# Substitutions in a minibinder against a ChsH2 zinc ribbon protein

The target was a ChsH2 rubredoxin-like zinc ribbon domain-containing protein from Patulibacter.

Target sequence: MSTPLRIPICDRCALALWPPRTLCPRCGGGAWREGDGSRGRAEQTTDLTGDGAPRLATVRLDAGPVVIARAPGVAAGDRVTLSLDAGALQADPDPGSHDRG

Starting minibinder: MDEFLKIFKEKLKNKPEEAKDVAKNYIRKMRKEKGLDDEDEEIEMDSAVDNLVDIALIEGISVDNAVKLLKMLMKRFLGMD

Predicted complex (target, then binder):
């Protein structure tokens, strides 16, 4: 089951990051709030090799972090929606994204 | 780089938390050599390496594919294209 990505945001300095950490690497704070991590833009894609190997992408989230996600049907530059599925991120192209085929 | 990648693959098979550190340390060294010292970019790279290793374990991707991903990150964060 997948859910829209929620990401930790440091209460002290507002750094958003993924994956979660106990202490903020910028300011050392230990208090975190949840933020919306479900929107972003794919920057790089790569097709892994082997039978059934997925496409992966680096995605710049609107909230700030760069994350790595499974990215079927995604081209570099596409707007994507991020979800978390069993500990791994999935990026799906938003409606109207350019399809590079 | 060849010696680094050999060590990274070995750690990924046996001690993945150490693989994270090996990659972060190598990339941090390379950034220093290139004069790239933006602290926020370094935080982003460290987080991306953690994310990469976690994906490799969760998805069961091969160490060779993990290296492919790592090279993609290095291009992004070191300007190696």
């Amino acid at each position: 089951m997948s859910t829209p990505l929620r990401i930790p945001i440091c209460d002290r300095c507002a750094l958003a990051l993924w994956p979660p950490r106990t202490l903020c690497p910028r300011c050392g704070g230990g208090a975190w709030r949840e933020g919306d991590g479900s929107r972003g833009r794919a920057e790089q894609t790569t097709d892994l090799t082997g039978d059934g190997a997925p496409r992966l992408a680096t995605v710049r989230l609107d909230a700030g972090p760069v994350v790595i996600a499974r990215a079927p049907g995604v081209a570099a530059g596409d707007r994507v929606t991020l979800s978390l599925d069993a500990g791994a991120l999935q990026a799906d192209p938003d409606p109207g994204s350019h399809d590079r085929g | 780089m060849d010696e680094f990648l050999k060590i990274f693959k070995e750690k990924l098979k046996n001690k993945p938390e150490e693989a994270k550190d090996v990659a972060k340390n190598y990339i941090r060294k390379m950034r220093k050599e290139k004069g790239l010292d933006d602290e926020d970019e370094e935080i982003e790279m460290d987080s991306a390496v953690d994310n990469l290793v976690d994906i490799a374990l969760i998805e069961g991707i091969s160490v060779d594919n993990a290296v492919k991903l790592l090279k993609m990150l290095m291009k992004r964060f070191l300007g190696m294209d």

All structures were computed, and each change in binding reflects a model's assessment of the mutant's interface rather than a measurement.

## 1. D40E and I43V

The D40E/I43V mutant was predicted to bind worse than its parent, the starting design. In binder helix 3, Asp40 had formed a salt bridge with target Arg26, while Ile43 lay against target Leu15, Pro25 and Arg26. The longer Glu40 only grazed the arginine, and the smaller Val43 scarcely reached the leucine and proline. Looser packing may have caused the decline, and the parent was kept.

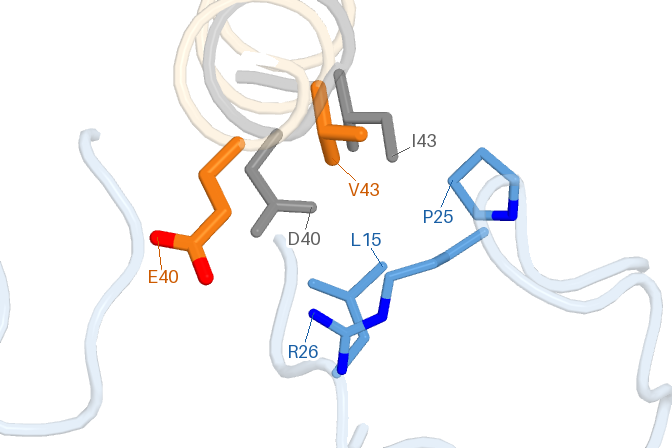
I43V and D40E beside target Leu15, Pro25 and Arg26, with old side chains gray, new ones orange and target residues blue. Here and below, any dashes link polar atoms that lie close in one sampled model; a bond that most other predictions lack is treated as absent in the text.

## 2. I43P, E44D and L73R

Together, I43P, E44D and L73R were predicted to be very harmful. Binder Pro43 kept the isoleucine's partners, but proline tends to distort helices. The shortened Asp44 lost the salt bridge to target Arg60, and the link from binder Asp40 to target Arg26 also disappeared. In helix 4, Arg73 brought a charge against target Thr58, Val66 and Ile68, a largely nonpolar patch. Any of these could have contributed.

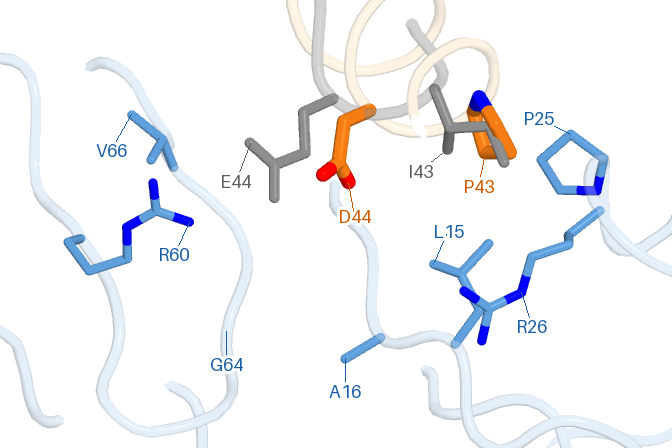
I43P and E44D near target Leu15, Pro25, Arg26 and Arg60.

## 3. N25K and E39D

N25K with E39D was predicted to be harmless, though without benefit. Neither binder position, in helices 2 and 3 respectively, made lasting contact with the target before or after substitution. The parent was unchanged.

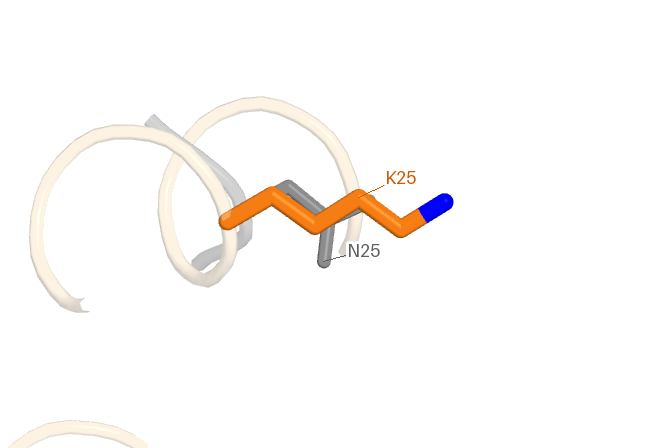
N25K, with no target residue near enough to be drawn.

## 4. D40Q, I43Y and N51Q

Predicted binding stayed about level with D40Q, I43Y and N51Q. Binder Asn51, in helix 3, had touched target Ile68 and hydrogen-bonded to its backbone. The longer Gln51 also bonded to the backbones of target Trp18 and Val66 and packed against Trp18, Pro19 and Val67. Binder Tyr43 retained the isoleucine's partners, while Gln40 gave up the salt bridge to target Arg26. Gains and losses may have cancelled, and the mutant was not adopted.

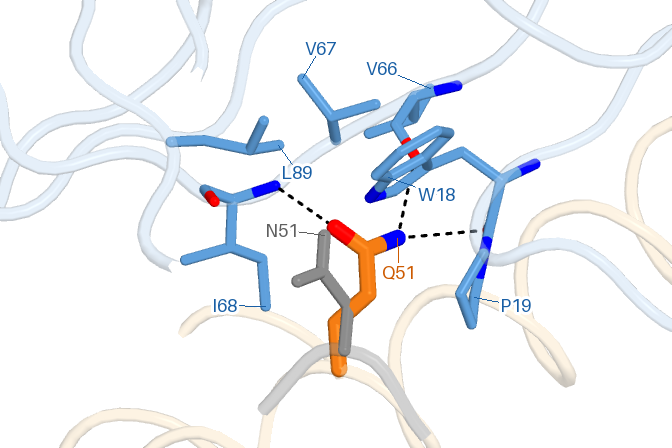
N51Q among target Trp18, Pro19, Val66, Val67 and Ile68.

## 5. S47T and E59D

The pair S47T and E59D was predicted to be harmful. Binder Ser47 had brushed target Leu17, Trp18 and Pro19, whereas Thr47 pressed on Trp18. Binder Asp59 preserved the salt bridge to target Arg70 but lacked the glutamate's packing against it. That loss, or threonine's poor fit to helical geometry, might explain the result.

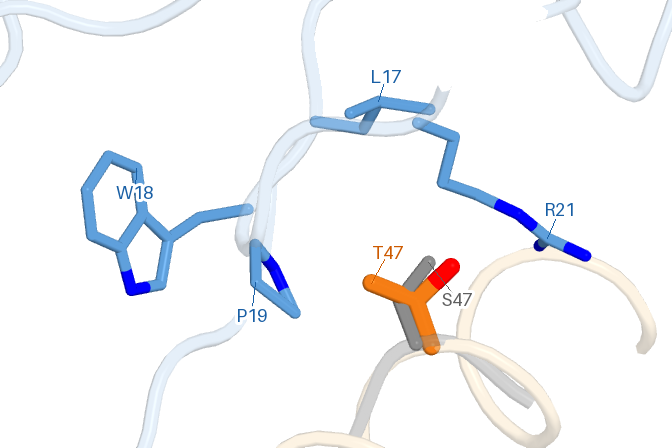
S47T beside target Leu17, Trp18, Pro19 and Arg21.

## 6. N51M, N65S and K68S

A mutant carrying N51M, N65S and K68S was predicted to bind worse. Binder Met51 packed against target Trp18, Pro19, Val67 and Ile68 but could not replace the amide's hydrogen bond. In helix 4, Ser65 still bonded to target Thr49, though no longer to its backbone, and Ser68 lost the lysine's bond to the backbone of target Asp47. Extra packing apparently did not compensate for the missing backbone bonds.

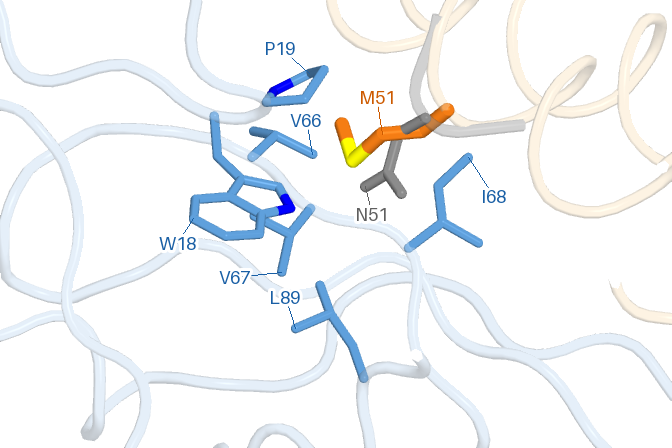
N51M against target Trp18, Pro19, Val67 and Ile68.

## 7. D40N, S47T and L52K

Combining D40N, S47T and L52K was predicted to do considerable harm. Binder Asn40 exchanged the salt bridge with target Arg26 for a hydrogen bond, and Thr47 now rested on target Leu17. Binder Lys52, like the leucine before it, lay against target Ile68. A charge beside this hydrophobic residue was a plausible liability, although it was not tested alone.

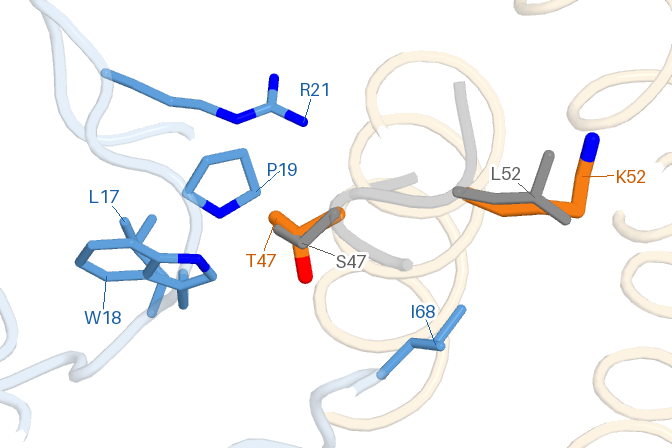
S47T and L52K with target Leu17, Trp18, Pro19 and Ile68.

## 8. D40H and N51Q

With D40H and N51Q, the binder was predicted to bind better, and this mutant became the parent. Binder Gln51 again bonded to the backbones of target Trp18, Val66 and Ile68, linking a loop to a strand while packing between them. Binder His40 lost the salt bridge to target Arg26 and only skimmed Leu15, so that bridge appeared dispensable. The glutamine was the likelier source of the gain, but mutant 4 had contained it without improving, so its neighbors probably mattered.

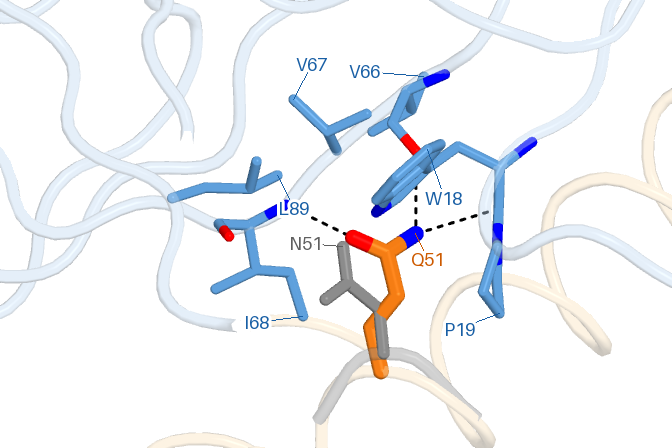
N51Q between target Trp18 and Pro19 and the strand bearing Val66 and Ile68.

## 9. E39F, I58V and I61L

E39F, I58V and I61L were predicted to be harmless as a group. Binder Phe39 gained only glancing contact with target Pro25 and Arg26, and Val58 lost a faint touch on target Gly87. In the binder loop after helix 3, Leu61 covered target Leu48 as isoleucine had. These small changes brought no advantage, and the parent stood.

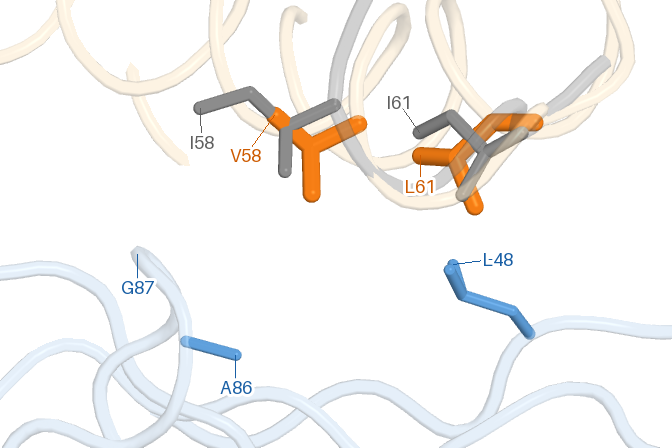
I61L and I58V near target Leu48, Ala86 and Gly87.

## 10. I58L and E59Y

I58L with E59Y left predicted binding essentially unchanged. Binder Leu58 packed against target Ala88, where isoleucine had merely approached Gly87. Binder Tyr59 surrendered the salt bridge to target Arg70 but lay against that arginine and Ala88. Packing may therefore have stood in for charge pairing. Neither substitution was carried forward.

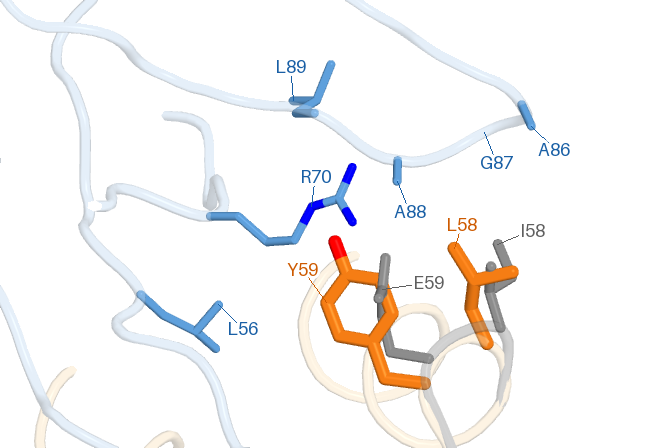
E59Y and I58L beside target Arg70, Gly87 and Ala88.

## 11. Q51Y, L69W and L73V

The Q51Y/L69W/L73V mutant was predicted to bind far worse. Binder Tyr51 abandoned the glutamine's network and bonded instead to the backbone of target Leu89. In helix 4, the bulky Trp69 still met target Leu56 and Ile68, while Val73 nearly lost Ile68. Binder Ile55 and Ile61 also parted from target Ile68 and Leu48, respectively, suggesting that the larger side chains had shifted the interface.

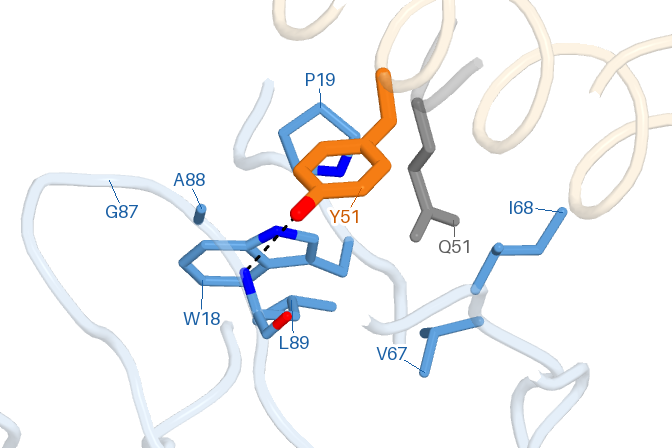
Q51Y near target Trp18, Ile68 and Leu89.

## 12. E39K, A56V and L69V

The substitutions E39K, A56V and L69V were predicted to be helpful, and all passed into a new parent. Binder positions 39 and 56 made no persistent target contact before or after. Binder Leu69 had packed against target Leu56 and Ile68, whereas Val69 touched them lightly, along with Thr46 and Leu48. Binder Glu59 gained packing against target Ala88. The helices may have settled differently, but the contacts did not clearly explain the gain.

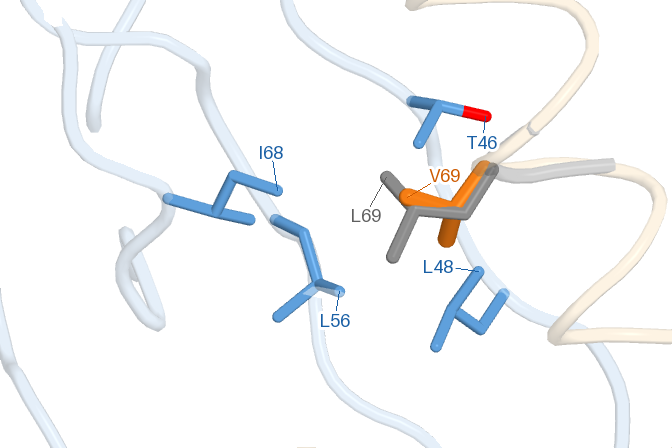
L69V facing target Thr46, Leu48, Leu56 and Ile68.

## 13. D50L and Q51F

Much worse binding was predicted for D50L with Q51F. In the parent, binder Asp50 rested on target Pro19 and formed a salt bridge with Arg21, which Leu50 only brushed. Binder Phe51 packed against target Trp18, Pro19, Ile68 and Leu89, but its ring offered no hydrogen bonds to the backbone. As in mutant 6, nonpolar contact seemed a poor replacement for an amide.

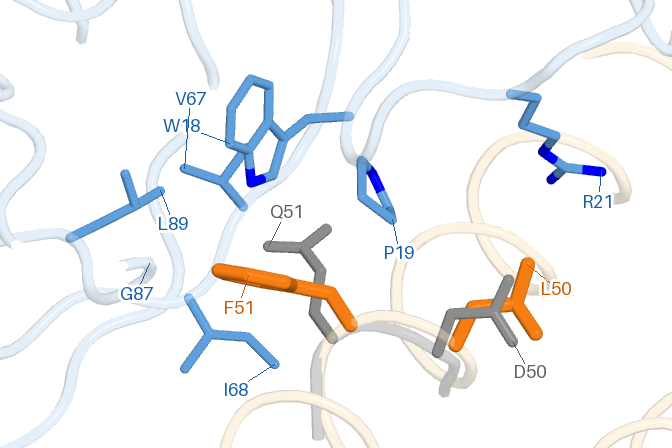
Q51F and D50L among target Trp18, Pro19, Arg21 and Ile68.

## 14. S47I and D50V

S47I and D50V together were predicted to be harmful. Binder Ile47 packed against target Leu17 more fully than serine had, but Val50 lost both target Pro19 and Arg21. The unaltered binder Gln51 also lost its bonds to the backbones of target Trp18 and Val66, suggesting that its placement depended on nearby residues in helix 3.

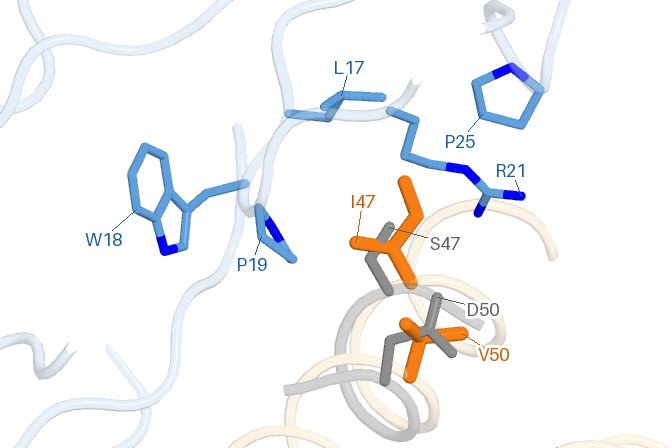
S47I and D50V beside target Leu17, Trp18, Pro19 and Arg21.

## 15. I55F and R76I

The mutant with I55F and R76I was predicted to bind much worse. Binder Phe55 left target Ile68 for Leu56 and Arg70. In helix 4, Ile76 packed against target Gln44 and Thr58, giving up the arginine's salt bridge to Glu43 and its contact with Val66. Binder Met72 also lost a backbone hydrogen bond to target Gln44. These losses apparently outweighed any relief from removing a positive charge near target Arg60.

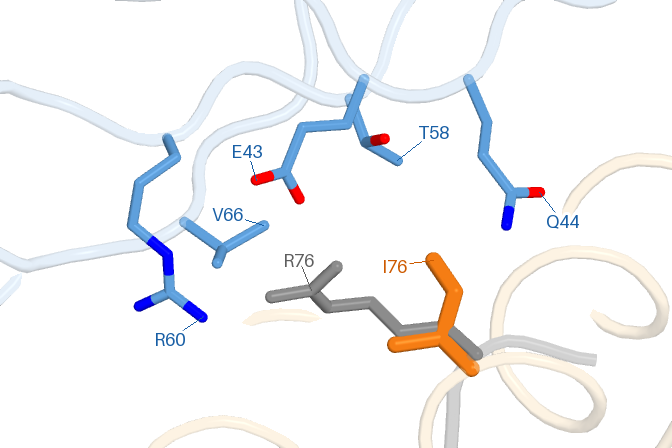
R76I near target Glu43, Gln44, Thr58, Arg60 and Val66.

## 16. D50F and L52H

D50F with L52H was predicted to be strongly harmful. Binder Phe50 lay against target Pro19 and Arg21 but could form no salt bridge. Binder His52 touched target Ile68 as faintly as leucine had, and binder Glu59 lost target Ala88. The missing charge pair or the greater polarity at position 52 could have been responsible, and the parent was retained.

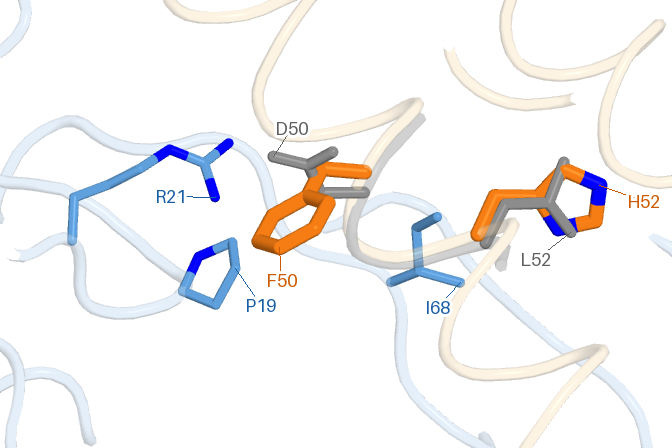
D50F and L52H with target Pro19, Arg21 and Ile68.

## The final design and the target's preferences

Mutant 12 was the best design and was predicted to bind far better than the start, with a confidently modelled interface. It carried E39K, D40H, N51Q, A56V and L69V.

Final sequence: MDEFLKIFKEKLKNKPEEAKDVAKNYIRKMRKEKGLDDKHEEIEMDSAVDQLVDIVLIEGISVDNAVKVLKMLMKRFLGMD

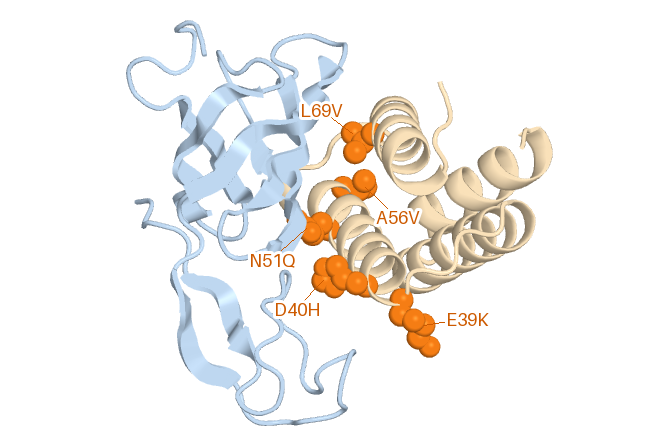
The final complex, with the target pale blue, the binder pale orange and side chains differing from the start as orange spheres.

Because substitutions were always combined, preferences at single positions remained inferences. The predictions favored glutamine at binder position 51, long enough to bond to the backbones of target Trp18, Val66 and Ile68. Around target Ile68 they favored aliphatic binder residues: Leu52, Ile55, Leu73 and a compact Val69. Binder Ile43 covered target Pro25 and Arg26, while Ile61 or leucine covered target Leu48.

The favored polar contacts paired binder Asp50 with target Arg21, binder Glu44 with target Arg60, and binder Arg76 with target Glu43. Binder Asn65, Lys68 and Met72 added hydrogen bonds to target Thr49, Asp47 and Gln44, respectively. Binder positions 25, 39, 40 and 58 appeared more permissive, and position 59 accepted glutamate or tyrosine against target Arg70.

The predictions argued against hydrophobic replacements for binder Asp50, Gln51 or Arg76, branched replacements for Ser47, and valine or proline at position 43. They also disfavored large rings at binder positions 55 and 69, and charged or polar replacements for the leucines beside target Ile68.